The target was a DNA-binding helix-turn-helix protein from Bacillota.

Target sequence: MYFYQRIRDLREDNDLSQQKVADYPEVTRQQYQLYECGKREMPMHLFIKLADFYKVSLDYLAGRRLHRKDSHS

Starting nanobody, numbered sequentially along its chain: QVQLVESGGGLVRPGGSLRLSCAASGSISHIGPMGWYRQAPGKQRELVARIFRGGRIEYADSVKGRFTISRDNAKNAVYLQMNSLKPEDTAVYYCNAQVFSGGAQDYWGQGTQVTVSS

Predicted complex (target, then binder):
């Protein structure tokens, strides 16, 4: 699965620290690092919160879509 | 909190050029992607170009090679140089920015009209 790479790419595209991203789902930076690098499997509720944080579809975040879906809100 | 102000639209002949500008102001913490969308009458709003804070760029296929997006992070501004304009490019162009104060929040400008006609 390529989803951990896409999660890292999204953070780096936005020039965000791991701490800044970790604050949103309220996990520690250390826990976030383990999820992002793939050493710990990300629970579904965290995956959903990251999709909300970046305003991307779950399909895009999971690597099932090649292009970001544009937000309309 | 965040306001986007666009400028640079207008009427040009086919083959002409325009440069759109957009600056963000207000209470700004961290701007992620900035970009341009367009909407022609009776059509859905579509992405034209997006530039991420890290410098990665995305273009719609219909504008590749003709339009160039750039940004100035110090000024919180984004620019769209539009060359070789076609009648099909006629639309209202909207500036967009996603700001991360918590999760991403979208902000939109009021839009600027671009008309390409002979």

All structures here were modeled, so every effect on binding is a prediction and not a measurement.

## Candidate 1: G54W

The first swap put tryptophan in place of G54 in the binder's CDR2, a glycine whose backbone had hydrogen-bonded to the backbone of target D13. The predicted effect was strongly negative, and the starting design was kept. The candidate could not be placed reliably on the target. A backbone bond holds two chains close together, so there may have been no room for an indole ring, or the turn may have needed glycine's unusual backbone angles.

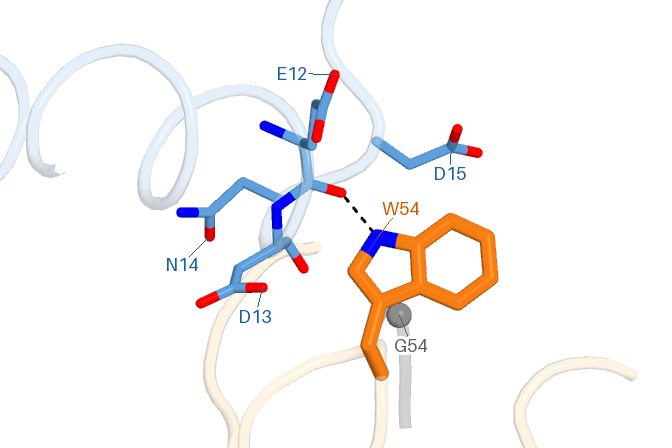
G54W, with the old residue in gray, the new side chain in orange, and target E12, D13, N14 and D15 in blue. The close-ups each come from a single predicted structure, whose polar contacts are dashed; only those that persist from model to model count as bonds in the text.

## Candidate 2: R56Y and F100S

Binder R56, which lay against target D13 and formed a salt bridge with it, became tyrosine. In CDR3, serine replaced F100, which had nestled among target N14, L16, F53 and Y54. Together the swaps were predicted to diminish binding sharply, and both were dropped. No dependable complex emerged. Losing a charge pair and a large hydrophobic contact at once was the likely cause, though their shares could not be separated.

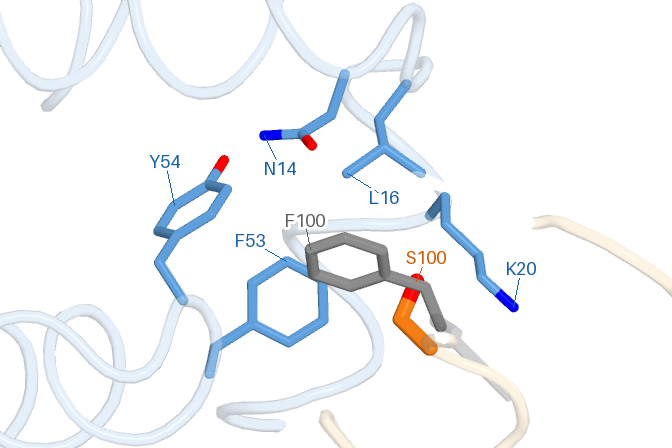
F100S laid onto the earlier design's pose, with target N14, L16, K20, F53 and Y54.

## Candidate 3: F52S and F100W

Binder F52, whose ring rested on target D13 and R68, shrank to serine, while F100 grew to tryptophan at its site beside target N14, L16, F53 and Y54. This pair also had a large negative predicted effect and was set aside. Its position on the target was uncertain. Serine probably left a gap, and tryptophan may have been too big for its site, but neither was tested alone.

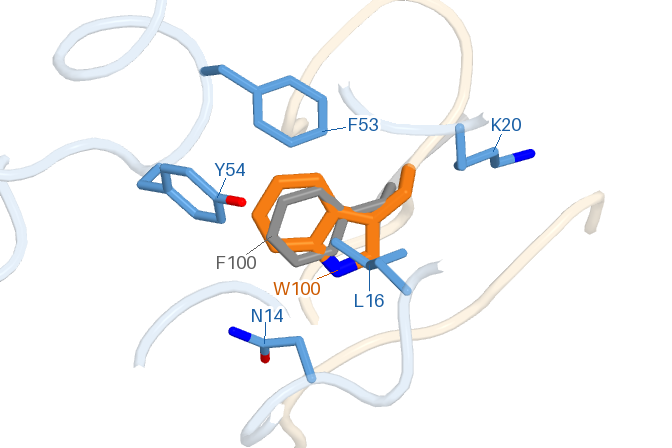
F100W among target N14, L16, K20, F53 and Y54.

## Candidate 4: R53F

Phenylalanine replaced binder R53, which had shared a backbone hydrogen bond with target D13 and leaned on N14 and D15. Binding was predicted to diminish greatly, so the arginine stayed. The modeled complex was too doubtful to read for contacts. Phenylalanine could in principle keep the backbone bond, which suggested that the trouble lay in setting a nonpolar ring against a polar, acidic stretch of the target.

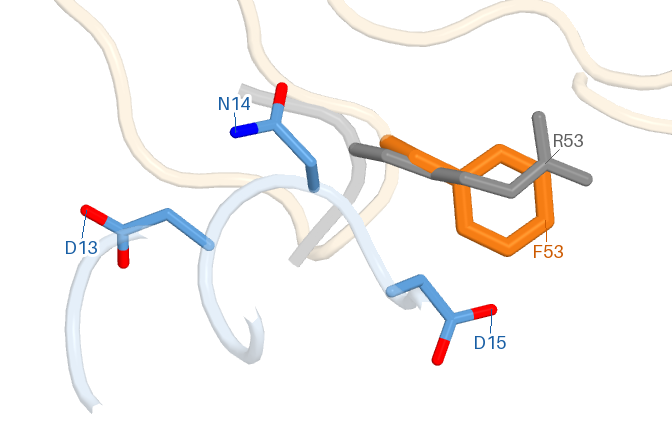
R53F beside target D13, N14 and D15.

## Candidate 5: R56Q and D106N

Two charged binder residues became neutral amides: R56, the salt-bridge partner of target D13, and D106 in CDR3, the partner of target K55. The predicted effect was negative, though less severe than for the earlier candidates, and the starting design remained the best design so far. No trustworthy binding arrangement was found. Amides can still form hydrogen bonds but cannot pair charges, so the result hinted that at least one of the bridges mattered.

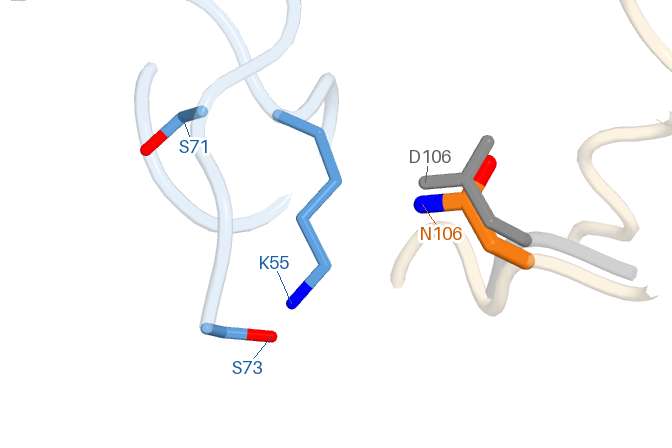
D106N with target K55, S71 and S73.

## Candidate 6: F52L

This time binder F52 changed alone, with leucine replacing the ring that had covered target D13 and R68. The swap was predicted to diminish binding substantially and was discarded. The nanobody found no well-defined seat on the target. Since leucine is also hydrophobic, the position seemed to need something more specific, perhaps a flat aromatic face to lie against the target's side chains.

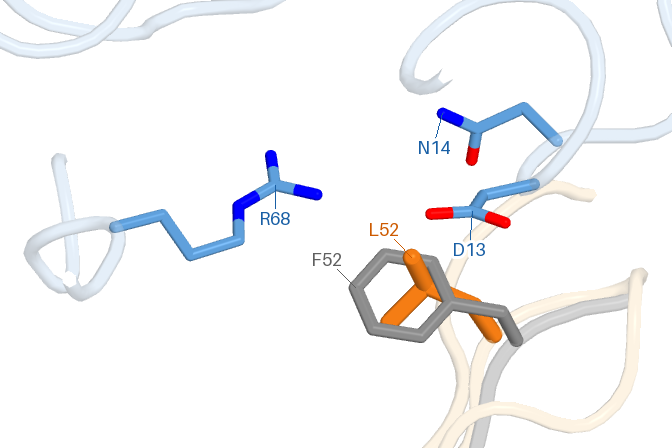
F52L next to target D13, N14 and R68.

## Candidate 7: G32V

In the binder's CDR1, valine replaced G32, which only grazed target N14. A strongly negative effect was predicted, and glycine was retained. The candidate had no reliable placement, and such a faint original contact did not explain the loss. A branched side chain may have crowded its neighbors or forced the loop into another shape.

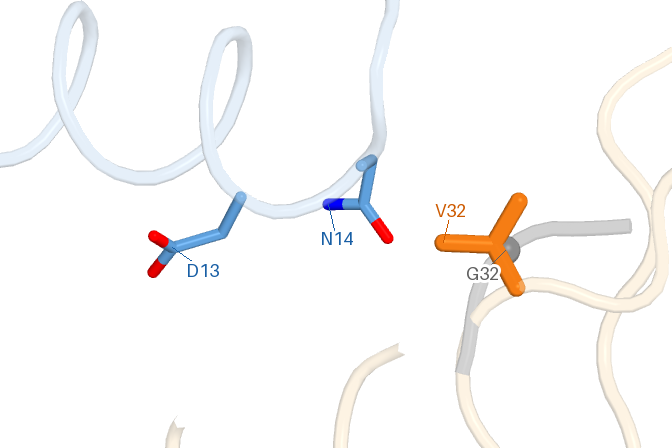
G32V near target D13 and N14.

## Candidate 8: F52K

Lysine was tried at binder F52, the ring lying on target D13 and R68. The swap was predicted to diminish binding by a wide margin, leaving the best design so far unchanged. New contacts could not be assigned with confidence. Although lysine might have paired with target D13, it gave up the ring and would have brought a positive charge near target R68, both plausible costs.

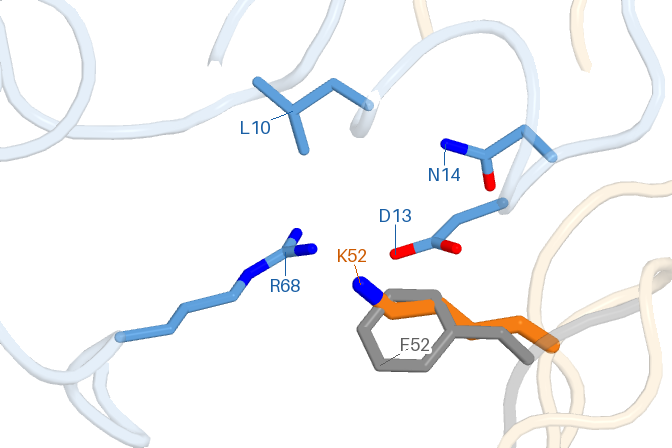
F52K with target L10, D13, N14 and R68.

## Candidate 9: P33T

Binder P33 in CDR1, in light contact with target N14 and R68, became threonine. The predicted effect was large and negative, so the swap was not kept. The binding geometry was left unresolved, and the old contacts offered little explanation. Threonine's branched, polar side chain may have fitted poorly at this point in the loop.

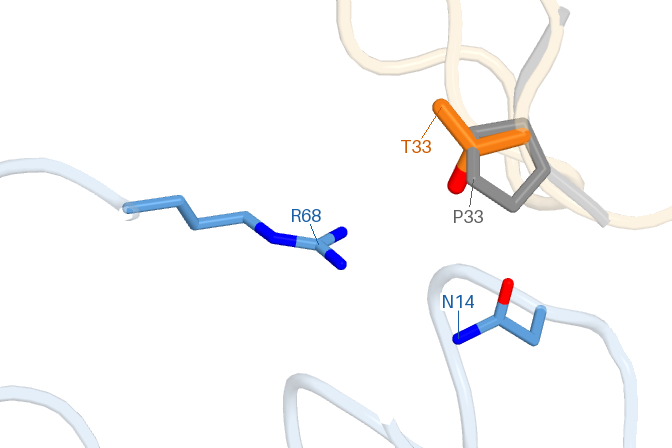
P33T laid onto the earlier design's pose, near target N14 and R68.

## Candidate 10: G32K and F52M

Lysine replaced binder G32, at the fringe of target N14, and methionine replaced binder F52, over target D13 and R68. The combination was predicted to diminish binding heavily and was abandoned. It yielded no credible complex. Either swap could have been responsible, since adding a side chain at position 32 and removing the ring at position 52 had each fared badly before.

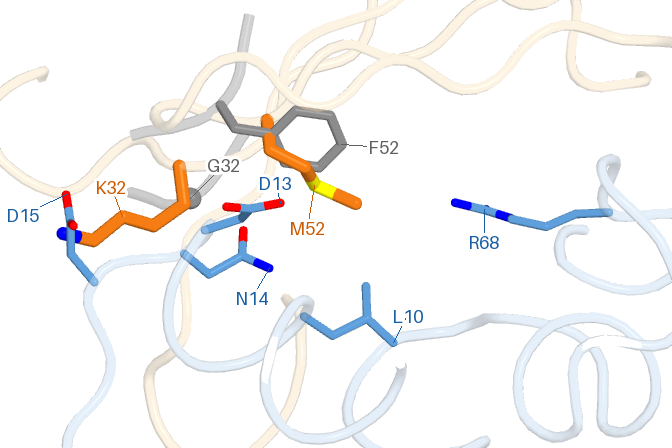
F52M and G32K with target L10, D13, N14, D15 and R68.

## Candidate 11: G103P

Proline replaced G103 in the binder's CDR3, where glycine had only brushed target Y24 and F53. The swap was predicted to boost binding, and this candidate became the best design so far.

The proline ring now sat against both of those aromatic residues. Elsewhere, binder H30 gained a hydrogen bond to the backbone of target D15, and the backbone of binder S101 gained one to target K20. Proline probably helped by supplying nonpolar surface where glycine had no side chain. Its restricted backbone may also have steadied the loop in a shape suited to the target.

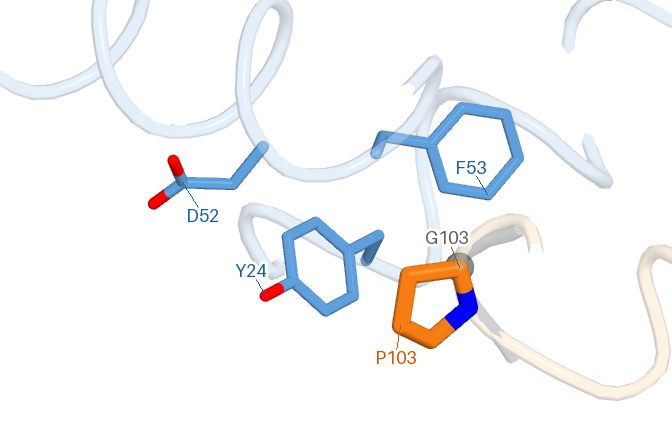
G103P beside target Y24, D52 and F53.

## Candidate 12: P33A and F52Y

With G103P carried forward, alanine replaced binder P33, which now just skimmed target N14, and tyrosine replaced binder F52, on target D13 and R68. The predicted effect was positive, and both swaps joined the best design so far.

Binder Y52 still rested on target D13 and now hydrogen-bonded to R68. Binder A33 stayed in marginal contact with target N14, while binder R53 no longer lay against that residue. Keeping the ring and adding a hydroxyl offered a plausible explanation, but the gain belonged to the pair, as neither swap was isolated. Proline was evidently not indispensable at position 33.

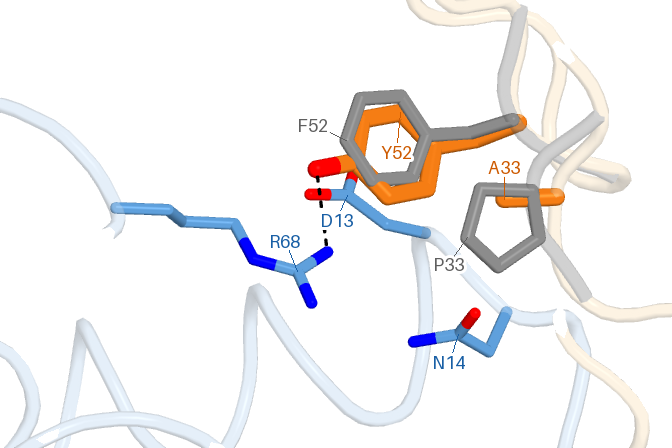
F52Y and P33A with target D13, N14 and R68.

## Candidate 13: G102Y

Next to the new proline, binder G102 had made only glancing contact with target K20 and F53. Changing it to tyrosine was predicted to diminish binding severely relative to candidate 12, so glycine stayed. No convincing docked arrangement resulted, and the slight original contacts did not account for the drop. The CDR3 turn may have depended on glycine's flexibility or lacked space for a large ring.

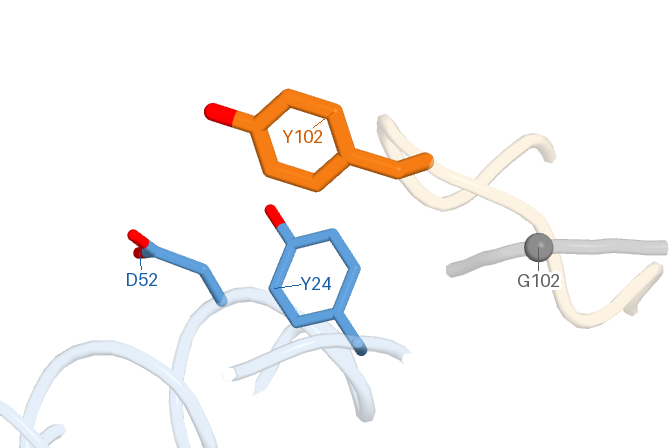
G102Y laid onto the earlier design's pose, with target Y24 and D52.

## Candidate 14: R53E and A104T

Glutamate replaced binder R53, which by now formed a salt bridge with target D15 as well as its backbone bond to D13. Threonine replaced binder A104, which was bonded backbone to backbone with target F53 and tucked against Y54 and K55. The predicted effect was steeply negative, and neither swap was adopted. The complex was too uncertain to interpret. Target D13 and D15 would likely repel glutamate, and threonine may have crowded a close backbone contact.

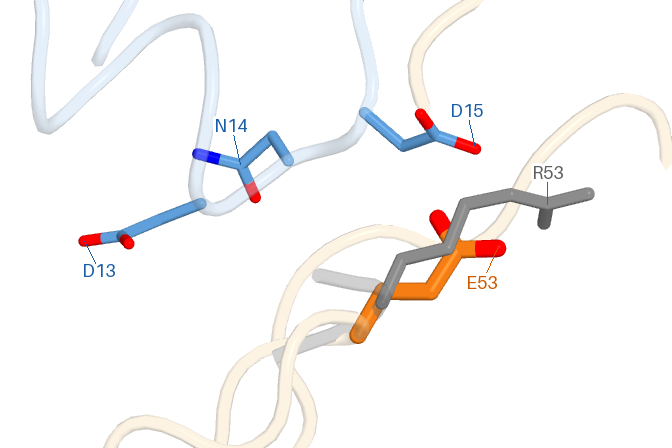
R53E beside target D13, N14 and D15.

## Candidate 15: R56I and D106I

Isoleucine took the place of both binder R56, paired with target D13, and binder D106, paired with target K55 and now also hydrogen-bonded to S71. These swaps were predicted to diminish binding greatly, and candidate 12 remained the best design so far. The nanobody could not be positioned with any assurance. Isoleucine offers neither charge nor side-chain hydrogen bonds, so the target's charged groups probably lost their partners. As in candidate 5, the two positions could not be judged separately.

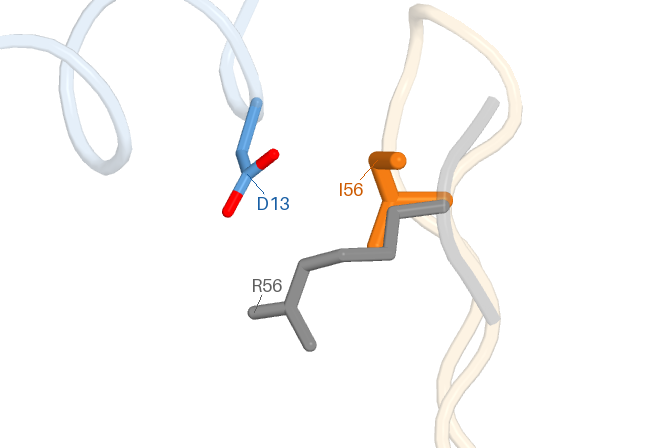
R56I laid onto the earlier design's pose, next to target D13.

## Candidate 16: G32V

Valine was tried again at binder G32, now in a design with alanine as its neighbor, where the glycine lightly touched target D13 and N14. Once more the predicted effect was strongly negative, and the swap was rejected. There was again no reliable fit to inspect. The same result with either proline or alanine next door suggested that this position needed glycine's small size or backbone freedom in its own right.

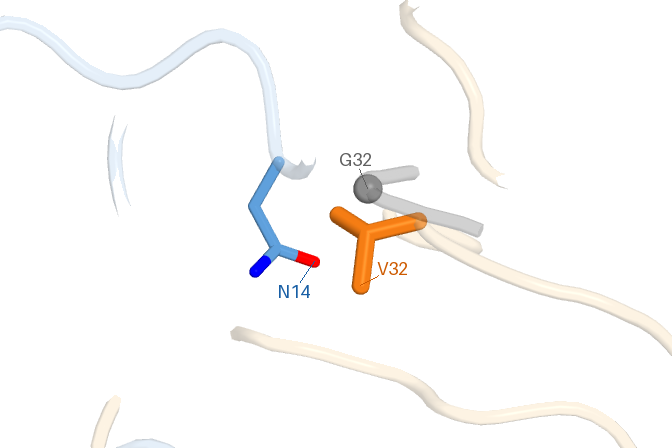
G32V near target N14.

## Candidate 17: Y52S and D106E

Serine replaced binder Y52, which had lain on target D13 and hydrogen-bonded to R68. Binder D106, the partner of target K55 and S71, was lengthened to glutamate. Binding was predicted to diminish sharply, and neither swap was carried forward.

Binder S52 still touched target D13 but lacked the bond to R68. Binder E106 formed a salt bridge with target R68, giving up K55 and S71. Binder R53 regained contact with target N14, and binder E58 met target H67 and hydrogen-bonded to it, while the backbone of binder F100 lost its bond to target K20. The interface appeared to have shifted, with the new contacts failing to repay those lost. Either swap may have driven the change.

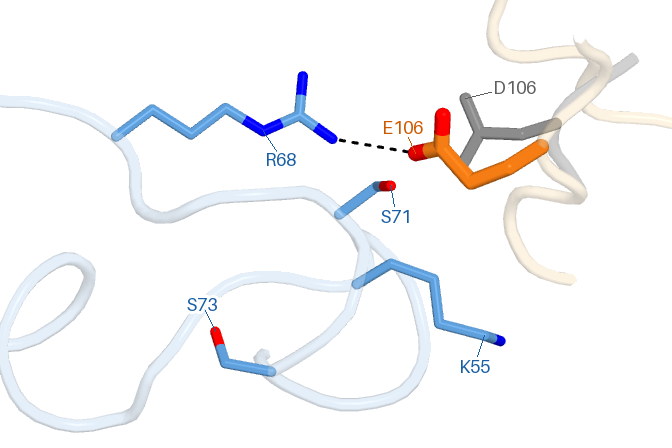
D106E with target K55, R68, S71 and S73.

## Final design

Candidate 12 was the best design overall. It carried P33A, F52Y and G103P, which together were predicted to boost binding greatly over the starting nanobody, and its interface was modeled with confidence.

Final sequence: QVQLVESGGGLVRPGGSLRLSCAASGSISHIGAMGWYRQAPGKQRELVARIYRGGRIEYADSVKGRFTISRDNAKNAVYLQMNSLKPEDTAVYYCNAQVFSGPAQDYWGQGTQVTVSS

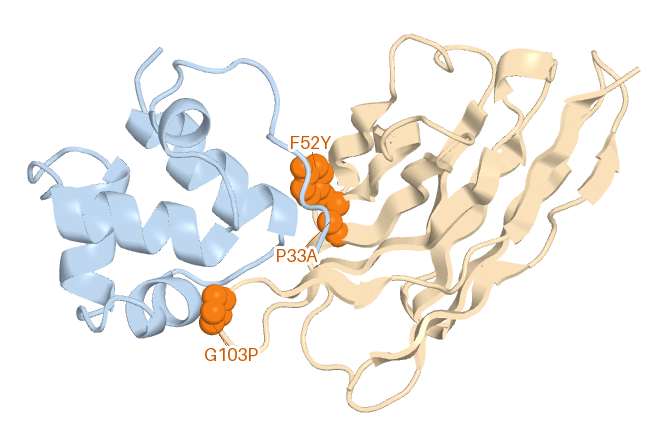
The whole final complex, with the target in pale blue, the binder in pale orange, and the side chains that differ from the start as orange spheres.

## What this target wants from a binder

Along the target's acidic stretch from D13 to D15, the predictions favored a close-fitting, positively charged CDR2. Binder R53 and G54 bonded to the backbone of target D13, while the arginines at binder positions 53 and 56 paired with target D15 and D13, respectively. Binder position 52 did best with an aromatic ring, and tyrosine there also hydrogen-bonded to target R68. Binder H30, Y37, R50 and Q98 made further contacts but were never varied.

On the target's hydrophobic patch of L16, Y24, F53 and Y54, the favored CDR3 had phenylalanine at 100, proline at 103 and a small alanine at 104. Beside the patch, aspartate at binder position 106 reached target K55 and S71. The preferences at binder positions 56, 100, 104 and 106 were less certain, because they rested on paired swaps.

The predictions argued against replacing the binder's glycines at 32, 54 and 102 with bulky residues, putting threonine at 33, losing the ring at 52, or stripping the charges from its salt bridges. Sparse contact alone was a poor guide to where a side chain could be added: of the glycines tested, only G103 was replaced with a predicted gain, by a compact ring that met the target's aromatic surface.